# Nanobody mutations at the interface with a DUF1850 domain-containing protein

Target, a DUF1850 domain-containing protein from Pseudomonadota: MRIGKADRIRLLLVGSLWVGLLTGCAGSNQGPAAPSPWQLEIRRADQTLVAMVVLPPDGAWCMGWNHSVAGFPVRDCYGVADGVLRLESSHQPDFAAGLGHIEGRGRMESDGEGGYRILDINEPVPGNAYWLRVGASTVNHRILVETGDVSLSALAAGERVEVRLLGPLN

Starting nanobody, numbered sequentially along the chain: QVQLVESGGGLVQAGGSLRLSCAASGSTFGLYLMGWYRQAPGKQRDFLAVITYGGGTNYADSVKGRFTISRDNAKNTAYLQMNSLKVEDTAVYYCAAMEMGSYDFAYWGQGTQVTVSS

The two are predicted to dock like this:
Amino acid sequence: MRIGKADRIRLLLVGSLWVGLLTGCAGSNQGPAAPSPWQLEIRRADQTLVAMVVLPPDGAWCMGWNHSVAGFPVRDCYGVADGVLRLESSHQPDFAAGLGHIEGRGRMESDGEGGYRILDINEPVPGNAYWLRVGASTVNHRILVETGDVSLSALAAGERVEVRLLGPLN
Amino acid sequence: QVQLVESGGGLVQAGGSLRLSCAASGSTFGLYLMGWYRQAPGKQRDFLAVITYGGGTNYADSVKGRFTISRDNAKNTAYLQMNSLKVEDTAVYYCAAMEMGSYDFAYWGQGTQVTVSS
Repeated sequence: MRIGKADRIRLLLVGSLWVGLLTGCAGSNQGPAAPSPWQLEIRRADQTLVAMVVLPPDGAWCMGWNHSVAGFPVRDCYGVADGVLRLESSHQPDFAAGLGHIEGRGRMESDGEGGYRILDINEPVPGNAYWLRVGASTVNHRILVETGDVSLSALAAGERVEVRLLGPLN
Repeated sequence: QVQLVESGGGLVQAGGSLRLSCAASGSTFGLYLMGWYRQAPGKQRDFLAVITYGGGTNYADSVKGRFTISRDNAKNTAYLQMNSLKVEDTAVYYCAAMEMGSYDFAYWGQGTQVTVSS
């Protein structure tokens, strides 16, 4: 698993920080203009850092795992709009009553193989964070981003962690 | 971690109404789904209603139009308004909750008895 791919997308446009360029603005202290991209911070209950995952500019990422009962590779995908983390879509099996189609929660479509995609959910994640009960290696909770995967089950199986969106780095 | 406590059960005549409450406490941050189930003696636990954090709902056909689920996210509390009660609604009513990233109801209350007399 490669965590480092996301870091190379950071646009530190004033990267080497040639102080001469910054002092060329008379009477002003202008640091790097471009903010860092969104990040996910994953910490244990004791606040120990488990992982930091750099997100693309739209904050897109998914939580993937093998559902412990259904054995299905569930994928919940998120994005950031107006600084708010939102659940945007889900790919899931035909869960038992009450967990499948929910009126007012997106559009459901069959995947043609016994599962369903629920699109356009757009539900805010309160506080831009949530607790996750990290599954064992067979469940393999993993953060999926365009640049690679980070397995939380490899890092913190059996633990409860907080998954928190952090804003752009300054 | 999360504790759920139901209240509002009791004895009611057929045709009457009850409002159940389910208060969540503890590490309630990120509870996505809250729902209501019931279990009559000798039967399996039946799904009744579920509500998402964003207000999306689903109901069992047997209660649609008579029961309404709602939630107050600031209080971490879910409600079940039960109208037009029938003797067949007699059961222990359970609250359940689920975190993001699971799709399993991990938290259950101890239940509240609802008895509908004719």

All structures and effects were derived by computation, not measured in experiments.

## CDR2 near target P126 and R105

The Y53→I design was predicted to be a weaker binder than the starting nanobody, which remained the current lead. Isoleucine rested against target P126 as tyrosine had. Elsewhere, binder L33 gained contact with target L99, but F47 lost target A97, F105 lost target L99, and D104 lost its hydrogen bond to target H67.

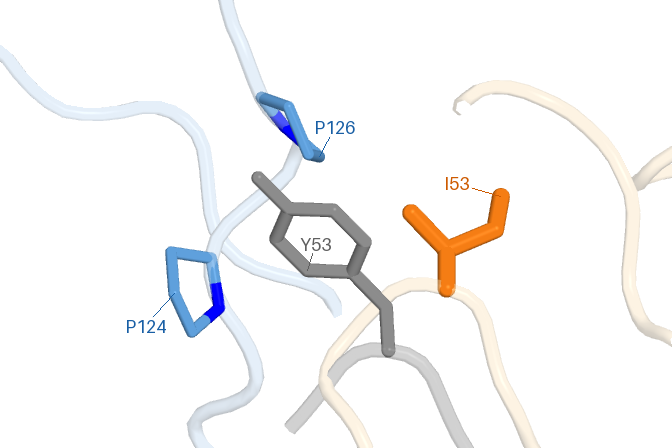
Y53→I beside target P124 and P126, with the old side chain gray, the new one orange and target residues blue. Only one of the repeated predictions is pictured each time, with dashes for its possible hydrogen bonds; the text goes by what most predictions agree on, which may be fewer bonds.

Y53→L produced essentially unaltered predicted binding and was not adopted. Leucine also lay against target P126, and only the bond from binder D104 to target H67 disappeared. An aromatic ring thus seemed unnecessary, although the contrast with isoleucine suggested that side-chain shape mattered.

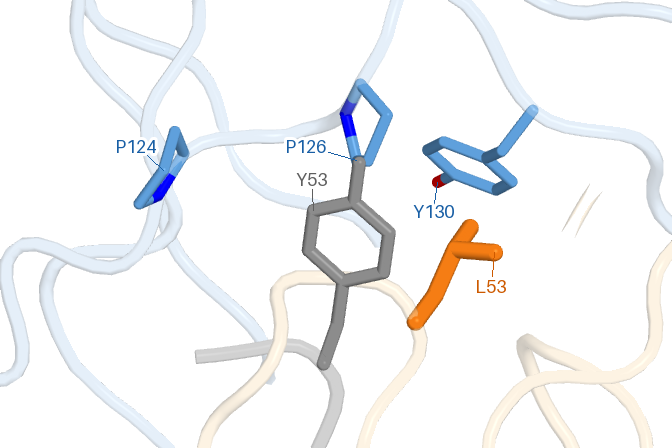
Y53→L with target P124, P126 and Y130.

The G56→R design's affinity was estimated to be lower than the current lead's. Glycine had only grazed target I102, E103 and E123, whereas arginine lay against target R105 and hydrogen-bonded to the I121 backbone. Bringing like charges together may have outweighed the new bond.

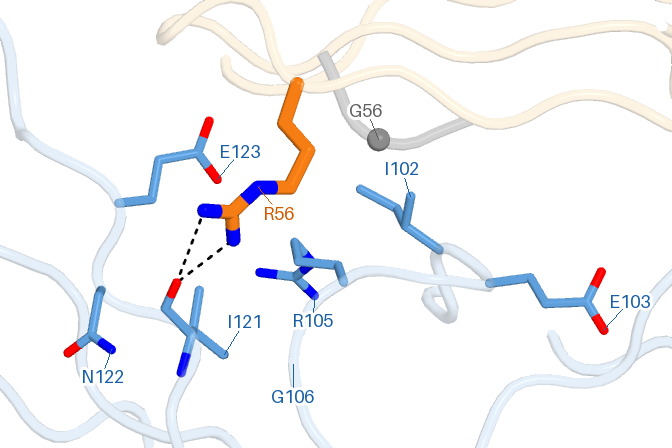
G56→R among target I102, E103, R105, I121 and E123.

Predicted affinity fell after Y53→K. Lysine scarcely reached target P126, whose nonpolar ring probably favors a hydrophobic partner. Binder V50 and N58 gained contact with target I102 and E103, respectively, but F47 left target A97 and G98, and T57 lost its backbone hydrogen bond to target E103.

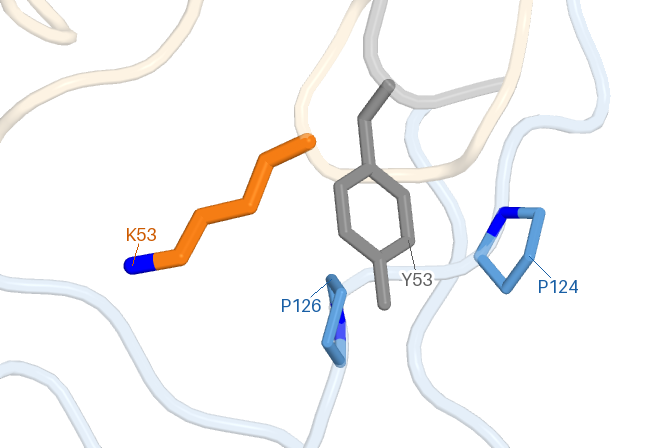
Y53→K near target P124 and P126.

## CDR3 and the target's strands

Carrying E99→Q, the modelled complex appeared less stable than that of the current lead, still the starting nanobody. Glutamate had formed a salt bridge with target R160, while glutamine merely brushed target W131. Because these side chains are similar in size, the negative charge was probably what mattered.

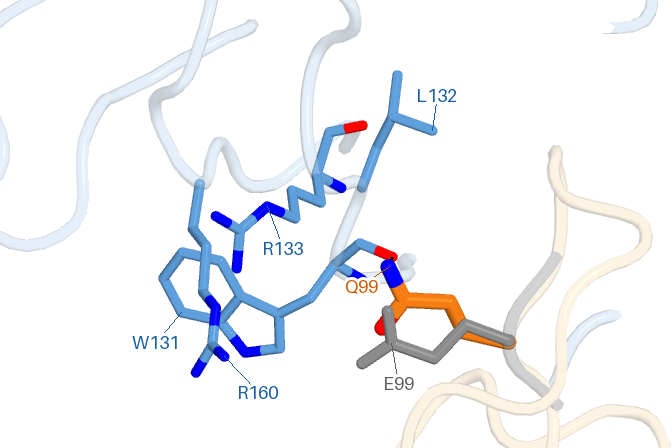
E99→Q with target W131, R133 and R160.

Y103→Q was predicted to destabilize the complex severely. Tyrosine had nestled against target W65, V74, D76 and F95, with hydrogen bonds to D76 and S90 and another from its backbone to H67. The mutant could not be placed reliably, but glutamine presumably lacked the bulk and reach to fill this site.

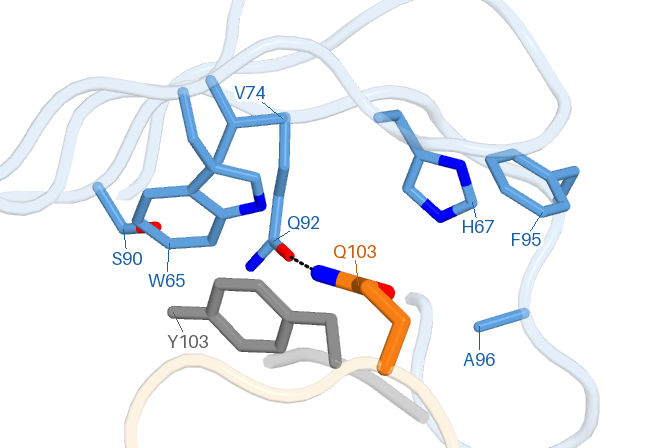
Y103→Q among target W65, H67, V74, S90 and F95.

Set against the current lead, the G101→I design was a far weaker predicted binder. The glycine backbone had hydrogen-bonded to target H141, and no dependable binding arrangement emerged with isoleucine. A branched side chain may have crowded the target or distorted the loop.

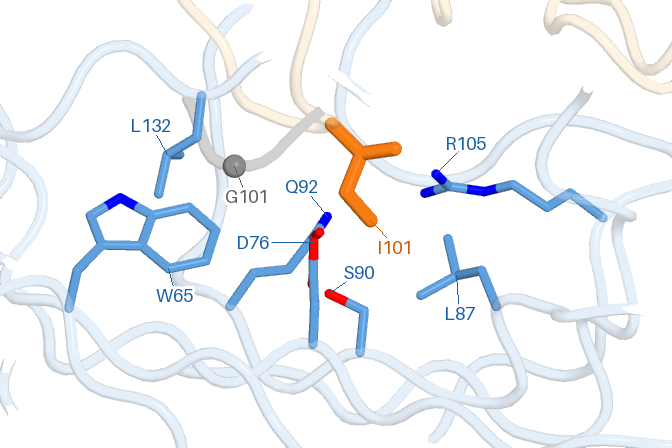
G101→I laid onto the earlier design's pose, with target W65, D76, L87 and L132.

M100→V produced about the same computed binding and was not retained. Methionine had contacted target Y78, L87 and Y130, while the shorter valine kept only Y130, suggesting that the longer reach added little. Binder D104 again lost its bond to target H67 without evident cost.

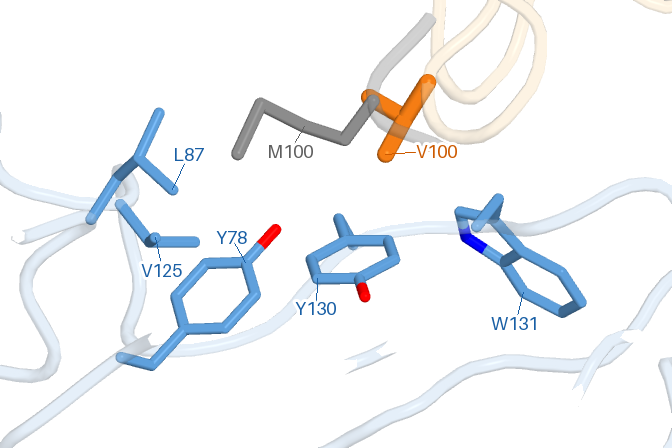
M100→V with target Y78, L87 and Y130.

The F105→Y design's estimated affinity was below the current lead's. Phenylalanine had leaned on target L99, but tyrosine found no lasting partner, perhaps because its hydroxyl suited this nonpolar spot poorly. Binder L33 picked up contact with target L99, while F47 lost target A97.

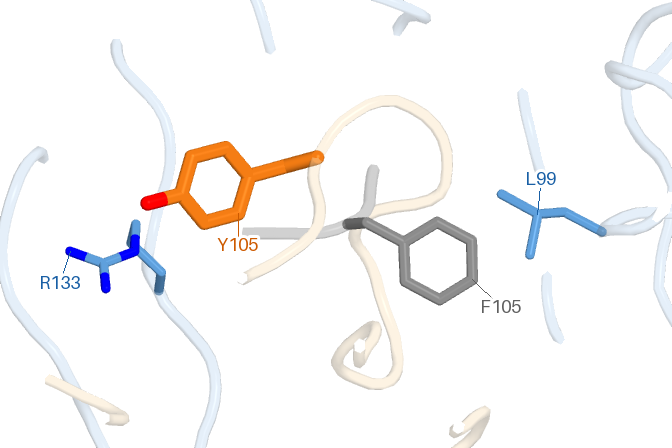
F105→Y near target L99 and R133.

After G101→R, predicted affinity was greatly reduced. The model gave no trustworthy placement to compare with glycine's backbone bond to target H141. Similar results with two such different side chains pointed to a need for glycine's small size or backbone freedom.

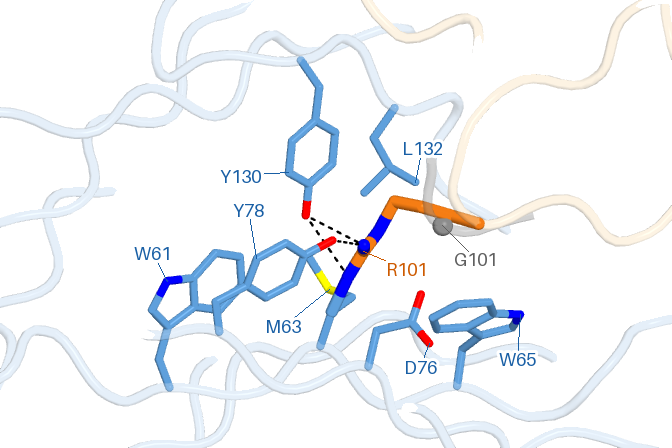
G101→R with target W65, D76, Y78, Y130 and L132.

With S102→I, the computed complex appeared less stable than the current lead's. Isoleucine settled against target R133, but the backbone hydrogen bond that serine had made to target H67 was gone, as was the bond from binder D104 to H67. The larger side chain may have pulled the loop away from that histidine.

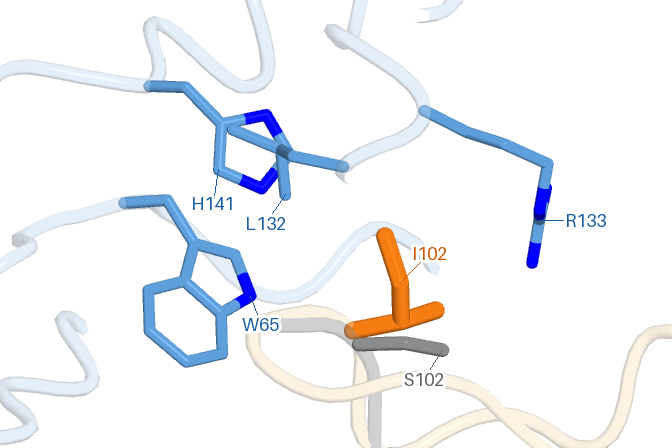
S102→I with target W65, L132, R133 and H141.

Y103→R destabilized the modelled complex, though less than glutamine had. Arginine kept contact with target W65 and V74, reached A96, formed a salt bridge with D76 and hydrogen-bonded to S90 and Q92. It gave up tyrosine's contact with F95 and the backbone bond to H67.

Binder Y32 and T52 also gained packing against target R105, but F47 lost target A97 and G98, and N58 lost its bond to the target H101 backbone. Arginine's flat, hydrogen-bonding tip apparently replaced tyrosine only in part.

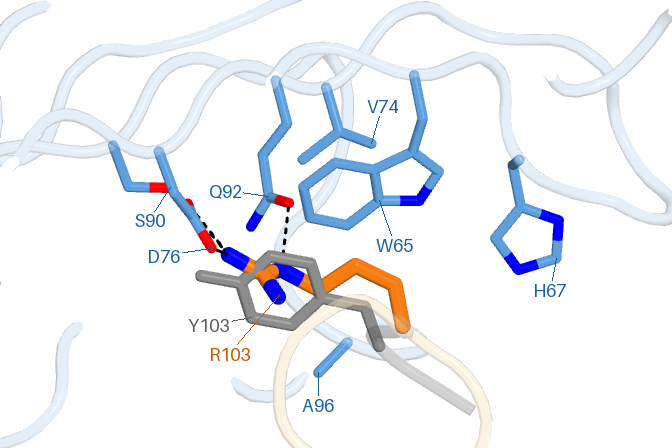
Y103→R among target W65, V74, D76, S90, Q92 and A96.

The Y103→K design was predicted to bind much more weakly than the current lead. Its position on the target was too uncertain to assign contacts. Lysine shares arginine's charge but lacks a flat group, so a positive charge near target D76 seemed insufficient to replace the tyrosine ring and hydroxyl.

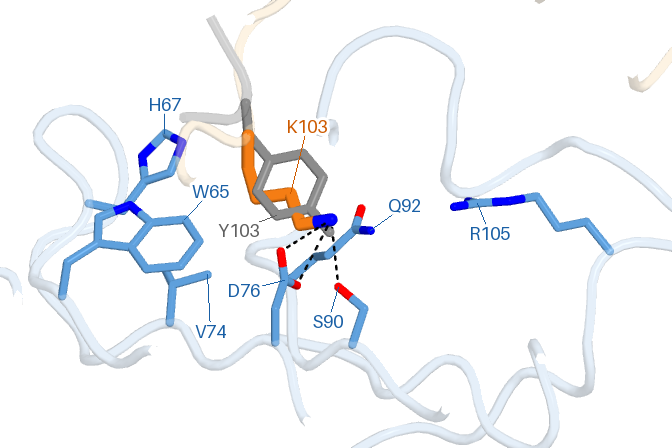
Y103→K among target W65, H67, V74, D76 and S90.

M100→H produced tighter predicted binding, and this design became the current lead. Like valine, histidine kept methionine's contact with target Y130 and dropped Y78 and L87. Its ring may have suited the tyrosine better, but the contacts alone did not explain the gain.

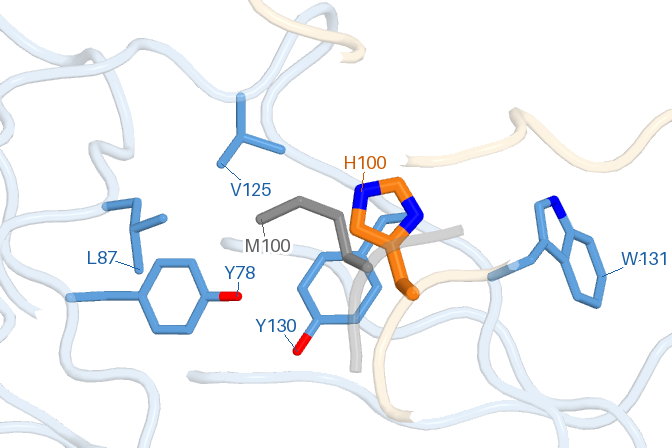
M100→H with target Y78, L87 and Y130.

## CDR2 and CDR1 at the target's G98–I102 loop

Added to M100→H, N58→I gave an estimated affinity far below the current lead's and was discarded. Asparagine had hydrogen-bonded to the backbone of target G98 and lain against G98 and I102. The mutant yielded no reliable model of the complex, plausibly because isoleucine's side chain cannot supply that bond.

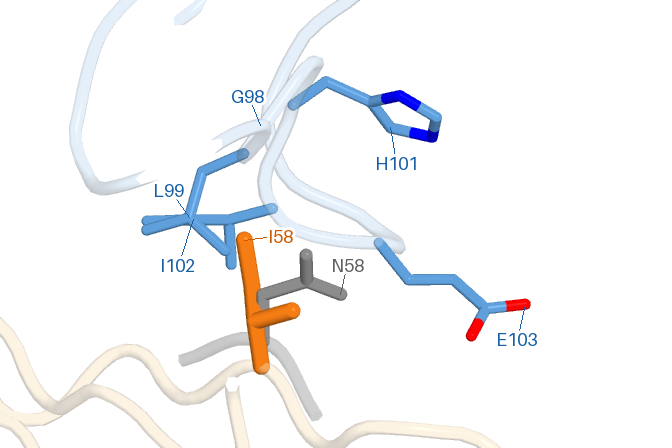
N58→I beside target G98, H101, I102 and E103.

Predicted affinity improved after L33→I, also made on the M100→H design, and the mutation was kept. Both leucine and isoleucine rested against target L99. The different branching may have fitted this hydrophobic contact better, although no new partner accounted for the change.

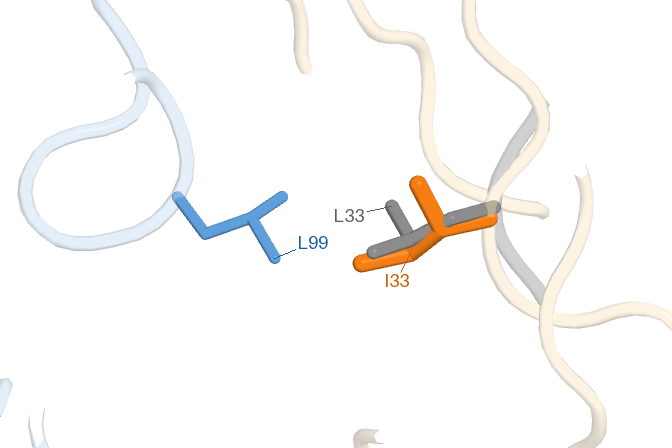
L33→I against target L99.

## What the target wants from a binder

The best design overall was L33→I/M100→H, which had a confidently modelled interface and was predicted to bind far better than the starting nanobody.

Final sequence: QVQLVESGGGLVQAGGSLRLSCAASGSTFGLYIMGWYRQAPGKQRDFLAVITYGGGTNYADSVKGRFTISRDNAKNTAYLQMNSLKVEDTAVYYCAAMEHGSYDFAYWGQGTQVTVSS

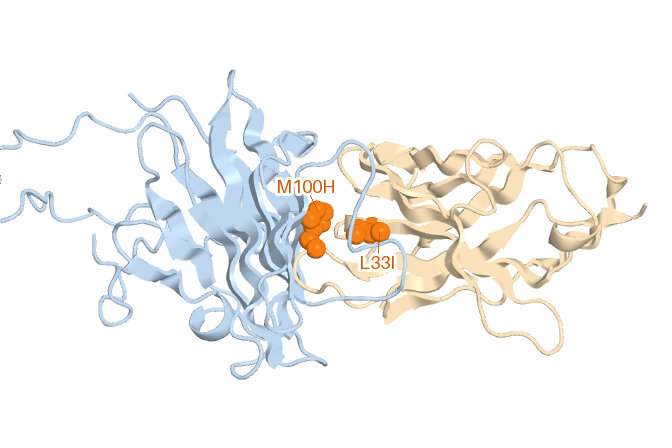
The whole final complex, with the target pale blue, the binder pale orange and the side chains at 33 and 100 as orange spheres.

The predictions favored a CDR3 anchored by binder Y103, with its ring against target W65, V74 and F95 and its hydroxyl near D76 and S90. They also favored glycine at 101 and serine at 102, whose backbones bonded to target W65, H141 and H67 in the final model. Binder position 99 preferred glutamate, which ultimately paired with target R133 and R160, and position 100 did best with histidine against target Y130.

Around target L99, the models favored nonpolar side chains, namely isoleucine at binder 33 and phenylalanine at 105. Binder N58 supplied hydrogen bonds to the backbone of the same target loop, while tyrosine or leucine at 53 covered target P126.

The predictions argued most strongly against bulky residues at binder 101, glutamine or lysine at 103, and isoleucine at 58. Arginine at 56 or 103, isoleucine at 53 or 102, lysine at 53, glutamine at 99 and tyrosine at 105 were also disfavored.